An exposed arginine set the character of this binding site: a long, positively charged side chain on a strand, with greasy and polar neighbors around it. The target was the General secretion pathway GspH domain-containing protein from a Planctomycetales bacterium, and the binder was a nanobody. Both the complexes and the verdicts on them came from computer modeling, not from the bench.

Target: MITLIGILSSIVIARNGRTLLGNFGAQADCRRLSLDLLRAQRLSITTGENHFIQFPATTGKGITYRLRRRTATGVQNVESRTLGEDVSITASHTVMEFTFEGQALGAYQITLAGNARSWQMNVVPITGAMQVTEL
Starting nanobody: EVQLVESGGGLVQAGGSLGLSCSASGLTVSTAENGWYRQAPGKQREFVARILPNGGTYYADTVKGRFTISRDNAKNTVYLQMNSLKPEDTAVYYCSSLVPSFPEYWGQGTLVTVSS

A model of the two together, with the target as the first chain:
Amino acid sequence: MITLIGILSSIVIARNGRTLLGNFGAQADCRRLSLDLLRAQRLSITTGENHFIQFPATTGKGITYRLRRRTATGVQNVESRTLGEDVSITASHTVMEFTFEGQALGAYQITLAGNARSWQMNVVPITGAMQVTEL
Amino acid sequence: EVQLVESGGGLVQAGGSLGLSCSASGLTVSTAENGWYRQAPGKQREFVARILPNGGTYYADTVKGRFTISRDNAKNTVYLQMNSLKPEDTAVYYCSSLVPSFPEYWGQGTLVTVSS
């Protein structure tokens, strides 16, 4: 009695926990990616070298993105972060770059989605200003 | 296995032109960021040019207007056309490919010598 009921309860709790963590993970990943974009912009200004966020593809789930620096001798990796395994991304560009003046080299859009909730980040070109909205 | 093989280097007189090629295998140039760097004897390697997946190009100030980076996606090859060459362009030229999941890949280099 306890064994079978305990097993079924554990399965339901684990499944519901993963669903809640997936949505929480997407919100946390959105916040972290927003901070990494701001950090890329700030590092570009303070070091005088362009920095960028690089994605492996424009769509994916649980992907690893990298903050990288352009130096005279090549590209250096500054930071690597992995999205939650249930977090999906859609990005307008695989490279989102900031100049030493803090300008974004394009209009960037990123959507992060959990199981039921999604967030969109927009980076305005020239100023590099960023807006985050829940969809 | 990723390989980048440069070709087209050689001796050229100042004011002349030379075209370099970088043939890629193990990756697709259209989805990578590809670049050219050069290293003169006794100096650090320096950036020359890059082409982004979206086709955008960027050049070092020292080569703007003289060098052109391009790619042929069907041949999986990146090019550097060098015009109005100067003795200070003498260097070993390296192509690079940057993909997100691995470090930047490098070719072995091709020597360009510009005589006065």

Residues are numbered sequentially along each chain. The arginine is the target's R70. In the starting design, the binder's E33 in CDR1 formed a salt bridge with it, while the binder's R50 in CDR2 lay against it despite the matching charge. CDR3 covered a neighboring patch: L98 sat against the target's F52, Q54, R68 and V75, P100 lay over Q54, F55 and P56, and the side chain of E104 hydrogen-bonded to the backbone of V75. CDR2 had a looser hold, with Y58 against the target's L105.

Each candidate below changed the best design so far, and replaced it only if predicted to be better.

## Candidate 1: N54W + L98W + V99Y

N54W, L98W and V99Y together were predicted to destabilize the complex, so the starting design stayed in place. N54 had only brushed the target's H93, L98 had filled the greasy patch, and V99 had used its backbone to hydrogen-bond to R68. The modeled pose was too uncertain to assign new contacts. Three large aromatic side chains may simply have been too bulky, but the mutations cannot be judged separately.

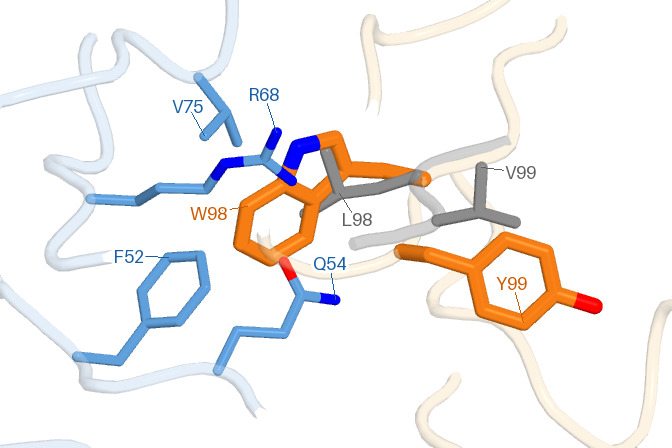
Old side chains in gray and new ones in orange for L98W and V99Y, near the target's F52, Q54, R68 and V75 in blue, with the candidate laid onto the earlier pose. In every panel, a dashed line is a polar contact in that particular model; the text goes by what most predictions agree on, which may be fewer bonds.

## Candidate 2: R50Q + L98S + E104M

The combination of R50Q, L98S and E104M was also predicted to destabilize the complex, and was dropped. It altered three contacts: R50 against the target's R70, L98 in its greasy patch, and the hydrogen bond from E104 to the backbone of V75. No replacement contacts could be read with confidence. A plausible reason is that serine is too small and polar for L98's place, and methionine cannot replace the charged group of E104, though neither effect was isolated.

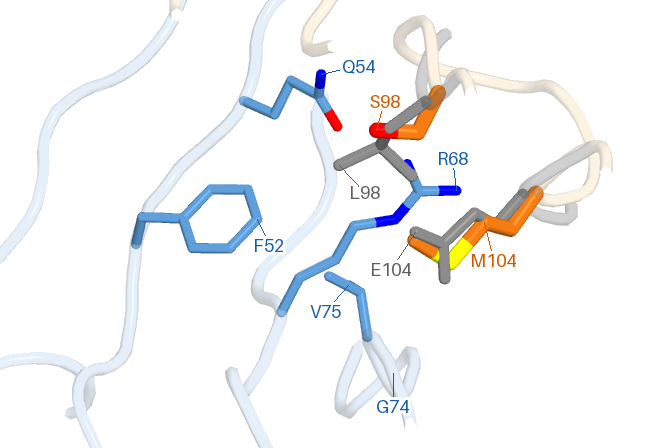
L98S and E104M beside the target's F52, Q54, R68, G74 and V75, with the candidate laid onto the earlier pose.

## Candidate 3: L52Y + N54Q + V99A

With L52Y, N54Q and V99A, the complex was predicted to be strongly stabilized, and all three mutations were carried forward. L52 had made only slight contact with the target's R70; Y52 lay against V95, E97 and L105 and hydrogen-bonded to E97. The binder's Q54 rested on H93 and hydrogen-bonded to both the side chain and the backbone of T94. A99 used its backbone to bond to the target's Q54 instead of R68. Framework contacts from Y37 and R45 to T73 and G74 disappeared. The likely gain was a firmer CDR2 grip, but the three mutations came together.

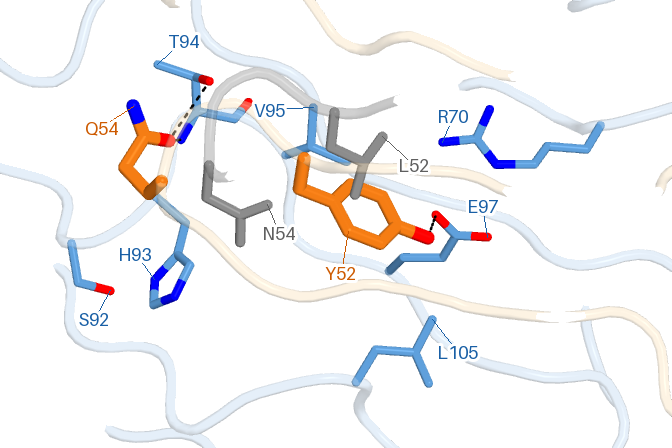
L52Y and N54Q near the target's R70, S92, H93, T94, V95, E97 and L105.

## Candidate 4: Q54G

Q54G was predicted to destabilize the complex strongly, so Q54 stayed. Q54 had been resting on the target's H93 and hydrogen-bonding twice to T94. Glycine has no side chain with which to do either, which probably explains much of the loss. Its own contacts could not be modeled reliably.

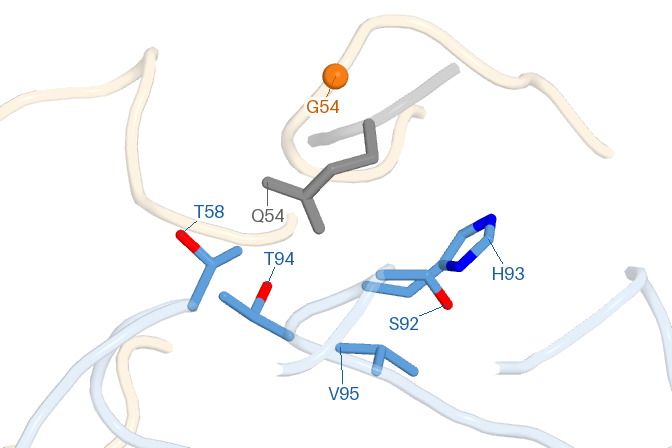
Q54G near the target's T58, S92, H93, T94 and V95.

## Candidate 5: P53I

One position earlier in CDR2, P53I was predicted to destabilize the complex, and P53 was kept. Both the old proline and the new isoleucine made only glancing contact with the target's T94. The contacts therefore do not explain the result.

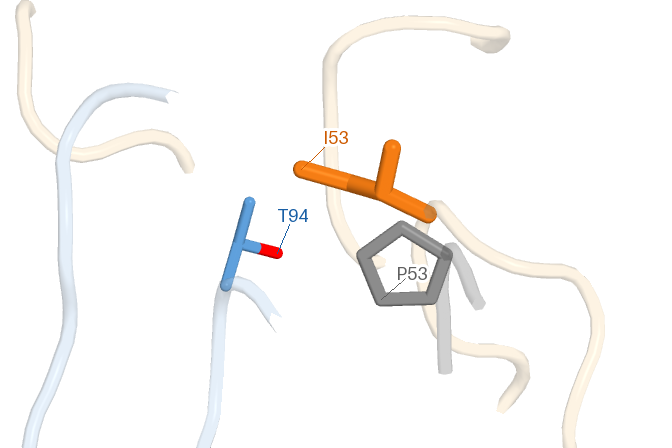
P53I beside the target's T94.

## Candidate 6: Q54D

Q54D was predicted to be strongly destabilizing, and was not adopted. Unlike glycine, aspartate kept a hold on the target's H93, resting on it and hydrogen-bonding to it. Both hydrogen bonds to T94 were gone, however. A shorter, negatively charged side chain seems a poor stand-in for the longer, neutral glutamine here.

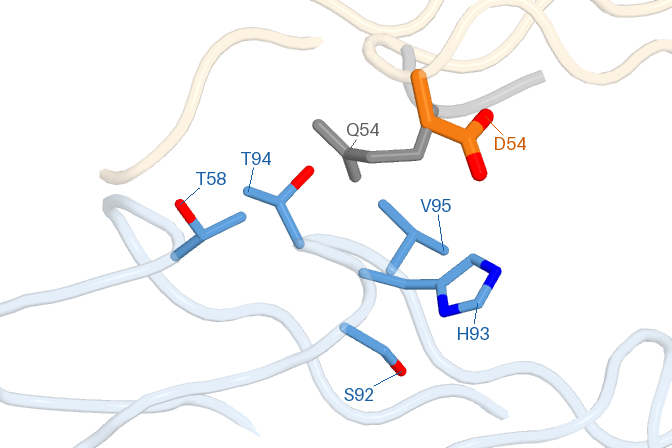
Q54D near the target's T58, S92, H93, T94 and V95.

## Candidate 7: T31D

T31D, in CDR1, was predicted to stabilize the complex and joined the best design so far. Neither T31 nor D31 had a lasting contact with the target. Elsewhere, Y58 gained contact with N50, and E33 no longer sat close to the like-charged E97, but L98 lost F52 and E104 lost its packing against V75. These mixed shifts do not settle the cause; a general attraction between the new negative charge and the site's arginines is only a possibility.

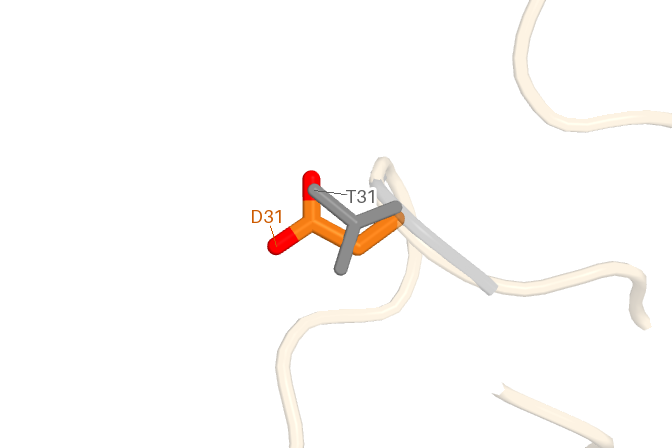
T31D in CDR1, with no target residue close enough to be drawn.

## Candidate 8: Y58T

Replacing the CDR2 tyrosine in Y58T was predicted to destabilize the complex strongly, so Y58 remained. Y58 had been lying against the target's N50, T99 and L105. Threonine is much smaller and has no aromatic ring, so it probably could not cover the same surface. The model gave no dependable contacts for it.

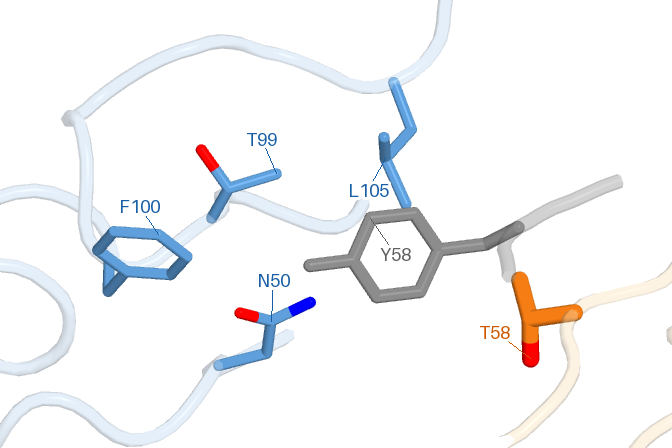
Y58T near the target's N50, T99, F100 and L105.

## Candidate 9: Y52L

Y52L restored the starting design's leucine in the new setting. It was predicted to destabilize the complex strongly, and Y52 was retained. Y52 had covered the target's V95, E97 and L105 and hydrogen-bonded to E97. Leucine is greasy but has neither the ring nor the hydroxyl, and that loss plausibly mattered. No trustworthy contacts were seen for L52.

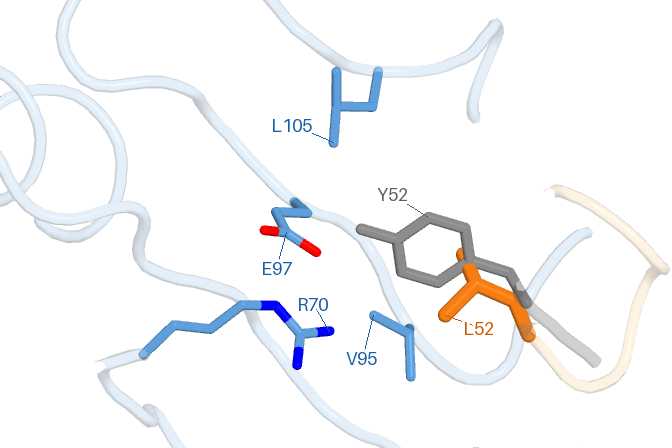
Y52L near the target's R70, V95, E97 and L105.

## Candidate 10: E33R + Y52F + L98N

E33R, Y52F and L98N together were predicted to cause strong destabilization, leaving the best design so far unchanged. E33 had been in a salt bridge with the target's R70, Y52 had been bonded to E97, and L98 had been resting on V75. Putting an arginine opposite R70 would replace attraction with repulsion, a likely contributor. The pose was unreliable, and the shares of the three mutations remain unknown.

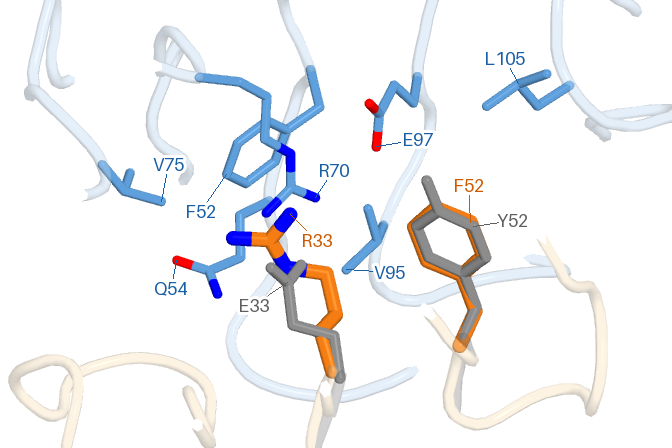
E33R and Y52F near the target's F52, Q54, R70, V75, V95, E97 and L105, with the candidate laid onto the earlier pose.

## Candidate 11: Y58F

Y58F removed only a hydroxyl, yet it was predicted to destabilize the complex, and Y58 was kept. The phenylalanine still lay against the target's N50, T99 and L105, just as the tyrosine had. The hydroxyl therefore seems to help, but the listed contacts do not show how.

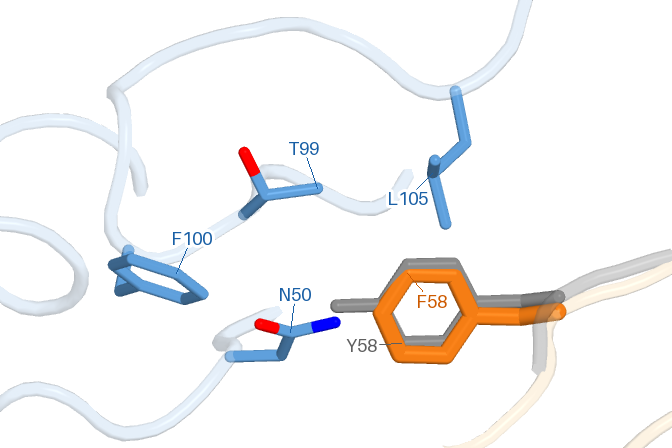
Y58F near the target's N50, T99, F100 and L105.

## Candidate 12: Y52N + Y58H + L98Y

The trio Y52N, Y58H and L98Y was predicted to be strongly destabilizing, and none of it was carried forward. It replaced both CDR2 tyrosines, which had covered the target's V95, E97, L105, N50 and T99, as well as the leucine resting on V75. Loss of aromatic surface in CDR2 is a reasonable suspect, though the separate effects are hidden and the new contacts were unclear.

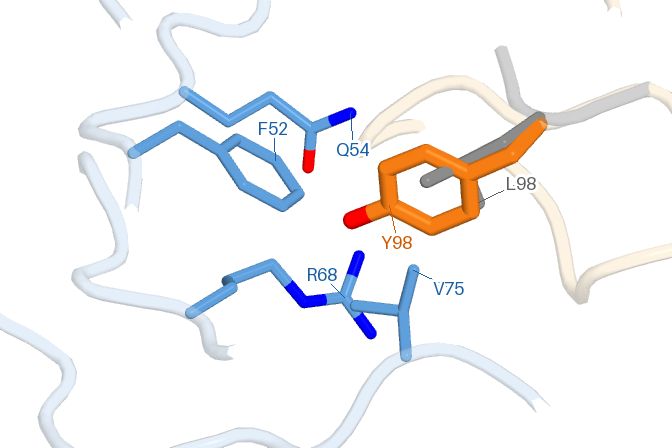
L98Y near the target's F52, Q54, R68 and V75, with the candidate laid onto the earlier pose.

## Candidate 13: Y52S

Y52S was predicted to destabilize the complex strongly, so Y52 stayed once more. Serine keeps a hydroxyl but is far too small to span the area that Y52 had covered across the target's V95, E97 and L105. Size is the likely problem, although S52 had no clear modeled contacts.

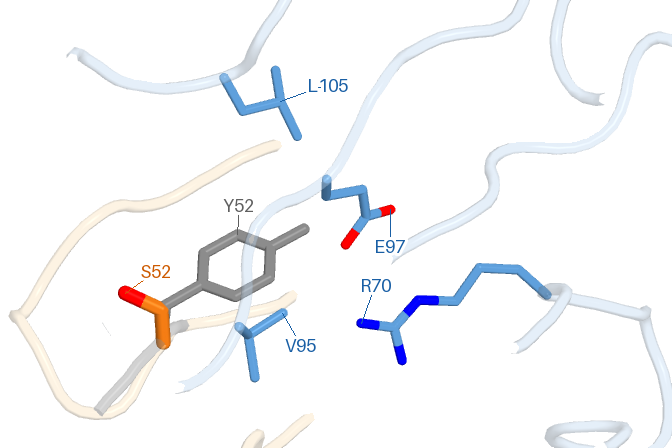
Y52S near the target's R70, V95, E97 and L105, with the candidate laid onto the earlier pose.

## Candidate 14: E104D

E104D preserved the charge but shortened the side chain. It was predicted to destabilize the complex, and E104 was retained. The hydrogen bond from E104 to the backbone of V75 gave way to a salt bridge between D104 and the target's R68. Y37 regained T73 and G74, but Y52 lost L105, the binder's Q54 lost its hydrogen bond to the T94 side chain, and Y58 lost N50. The new salt bridge apparently did not make up for these losses.

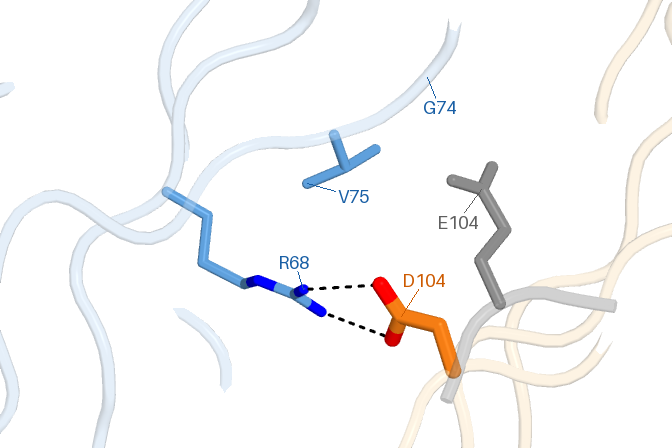
E104D near the target's R68, G74 and V75.

## Candidate 15: P103D

P103D, in CDR3, was predicted to stabilize the complex, and became part of the best design so far. Neither P103 nor D103 held a lasting contact with the target. L98 regained F52 and the target's Q54, while Y58 lost N50 and E33 again came near E97. The return of L98 to its patch may have helped, but the contacts do not prove it.

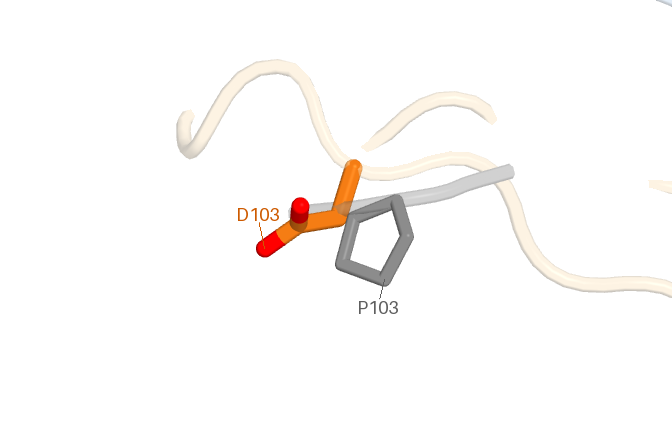
P103D in CDR3, with no target residue close enough to be drawn.

## Candidate 16: Q54N + Y58Q + F102S

Q54N, Y58Q and F102S were together predicted to destabilize the complex strongly, and were left out. The binder's Q54 had held H93 and T94, Y58 had covered T99 and L105, and F102 had rested on the target's Q54, P56 and R66 while its backbone bonded to R68. All three replacements offer less bulk or reach, a probable handicap. Their contacts were uncertain and their effects cannot be separated.

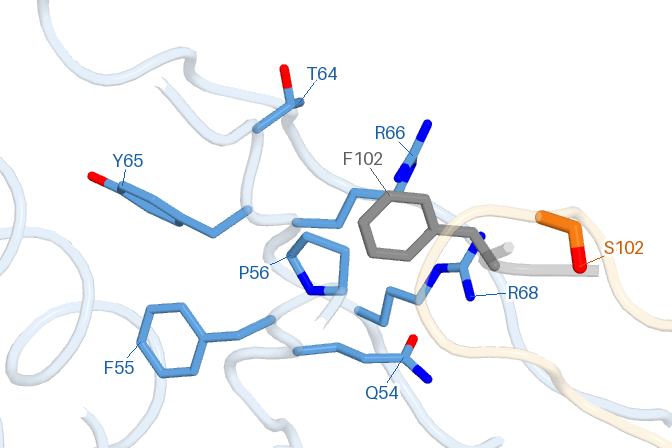
F102S near the target's Q54, F55, P56, T64, Y65, R66 and R68.

## Candidate 17: F102D

F102D was predicted to destabilize the complex, so F102 stayed. D102 formed a salt bridge with the target's R66, but contacts with Q54 and P56 were lost, as was the backbone hydrogen bond to R68. L98 also let go of Q54 and V75. One new charge pair seems not to have repaid the loss of a broad aromatic side chain.

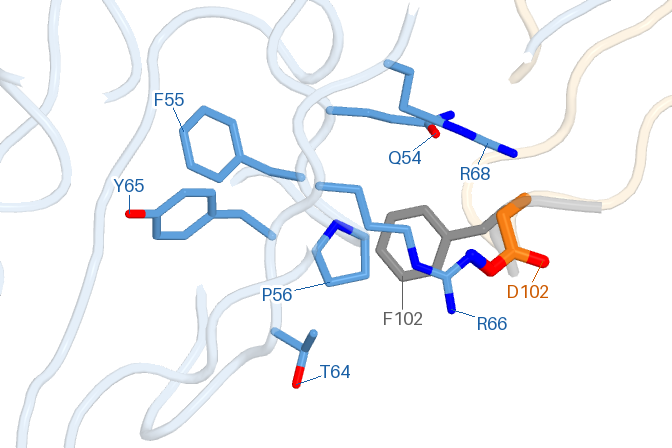
F102D near the target's Q54, F55, P56, T64, Y65, R66 and R68.

## What this target wants from a binder

The best design overall carried L52Y, N54Q, V99A, T31D and P103D, and was predicted to be far more stable in complex than the starting design.

Final nanobody: EVQLVESGGGLVQAGGSLGLSCSASGLTVSDAENGWYRQAPGKQREFVARIYPQGGTYYADTVKGRFTISRDNAKNTVYLQMNSLKPEDTAVYYCSSLAPSFDEYWGQGTLVTVSS

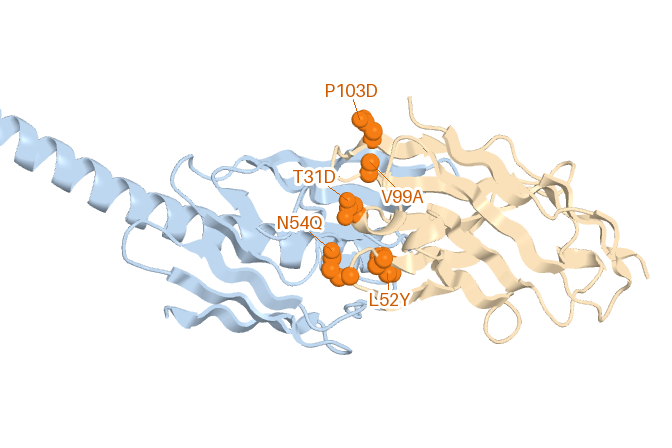
The whole final complex, with the target in pale blue, the binder in pale orange, and the side chains that differ from the start as orange spheres.

The predictions favor a CDR2 built on three side chains. Position 52 wants a tyrosine that can cover V95, E97 and L105 and bond to E97; leucine and serine each fared far worse alone. Position 54 wants glutamine, long and neutral, to reach H93 and T94; glycine and aspartate both failed badly. Position 58 wants tyrosine against T99 and L105, where even phenylalanine was a step down.

In CDR3, position 102 favors a broad aromatic over aspartate, and position 104 favors glutamate, whose side chain bonds to the backbone of V75, over the shorter aspartate. L98 suits the greasy patch near F52 and V75, but its replacements were tested only in combinations. The same doubt covers E33 and R50, although a negative charge facing R70 makes chemical sense.

Aspartate at 31 and 103 was predicted to help without touching the target, for reasons the contacts leave open. What to avoid is clearer: trimming the CDR2 side chains, or giving up a well-placed contact for a new charge pair.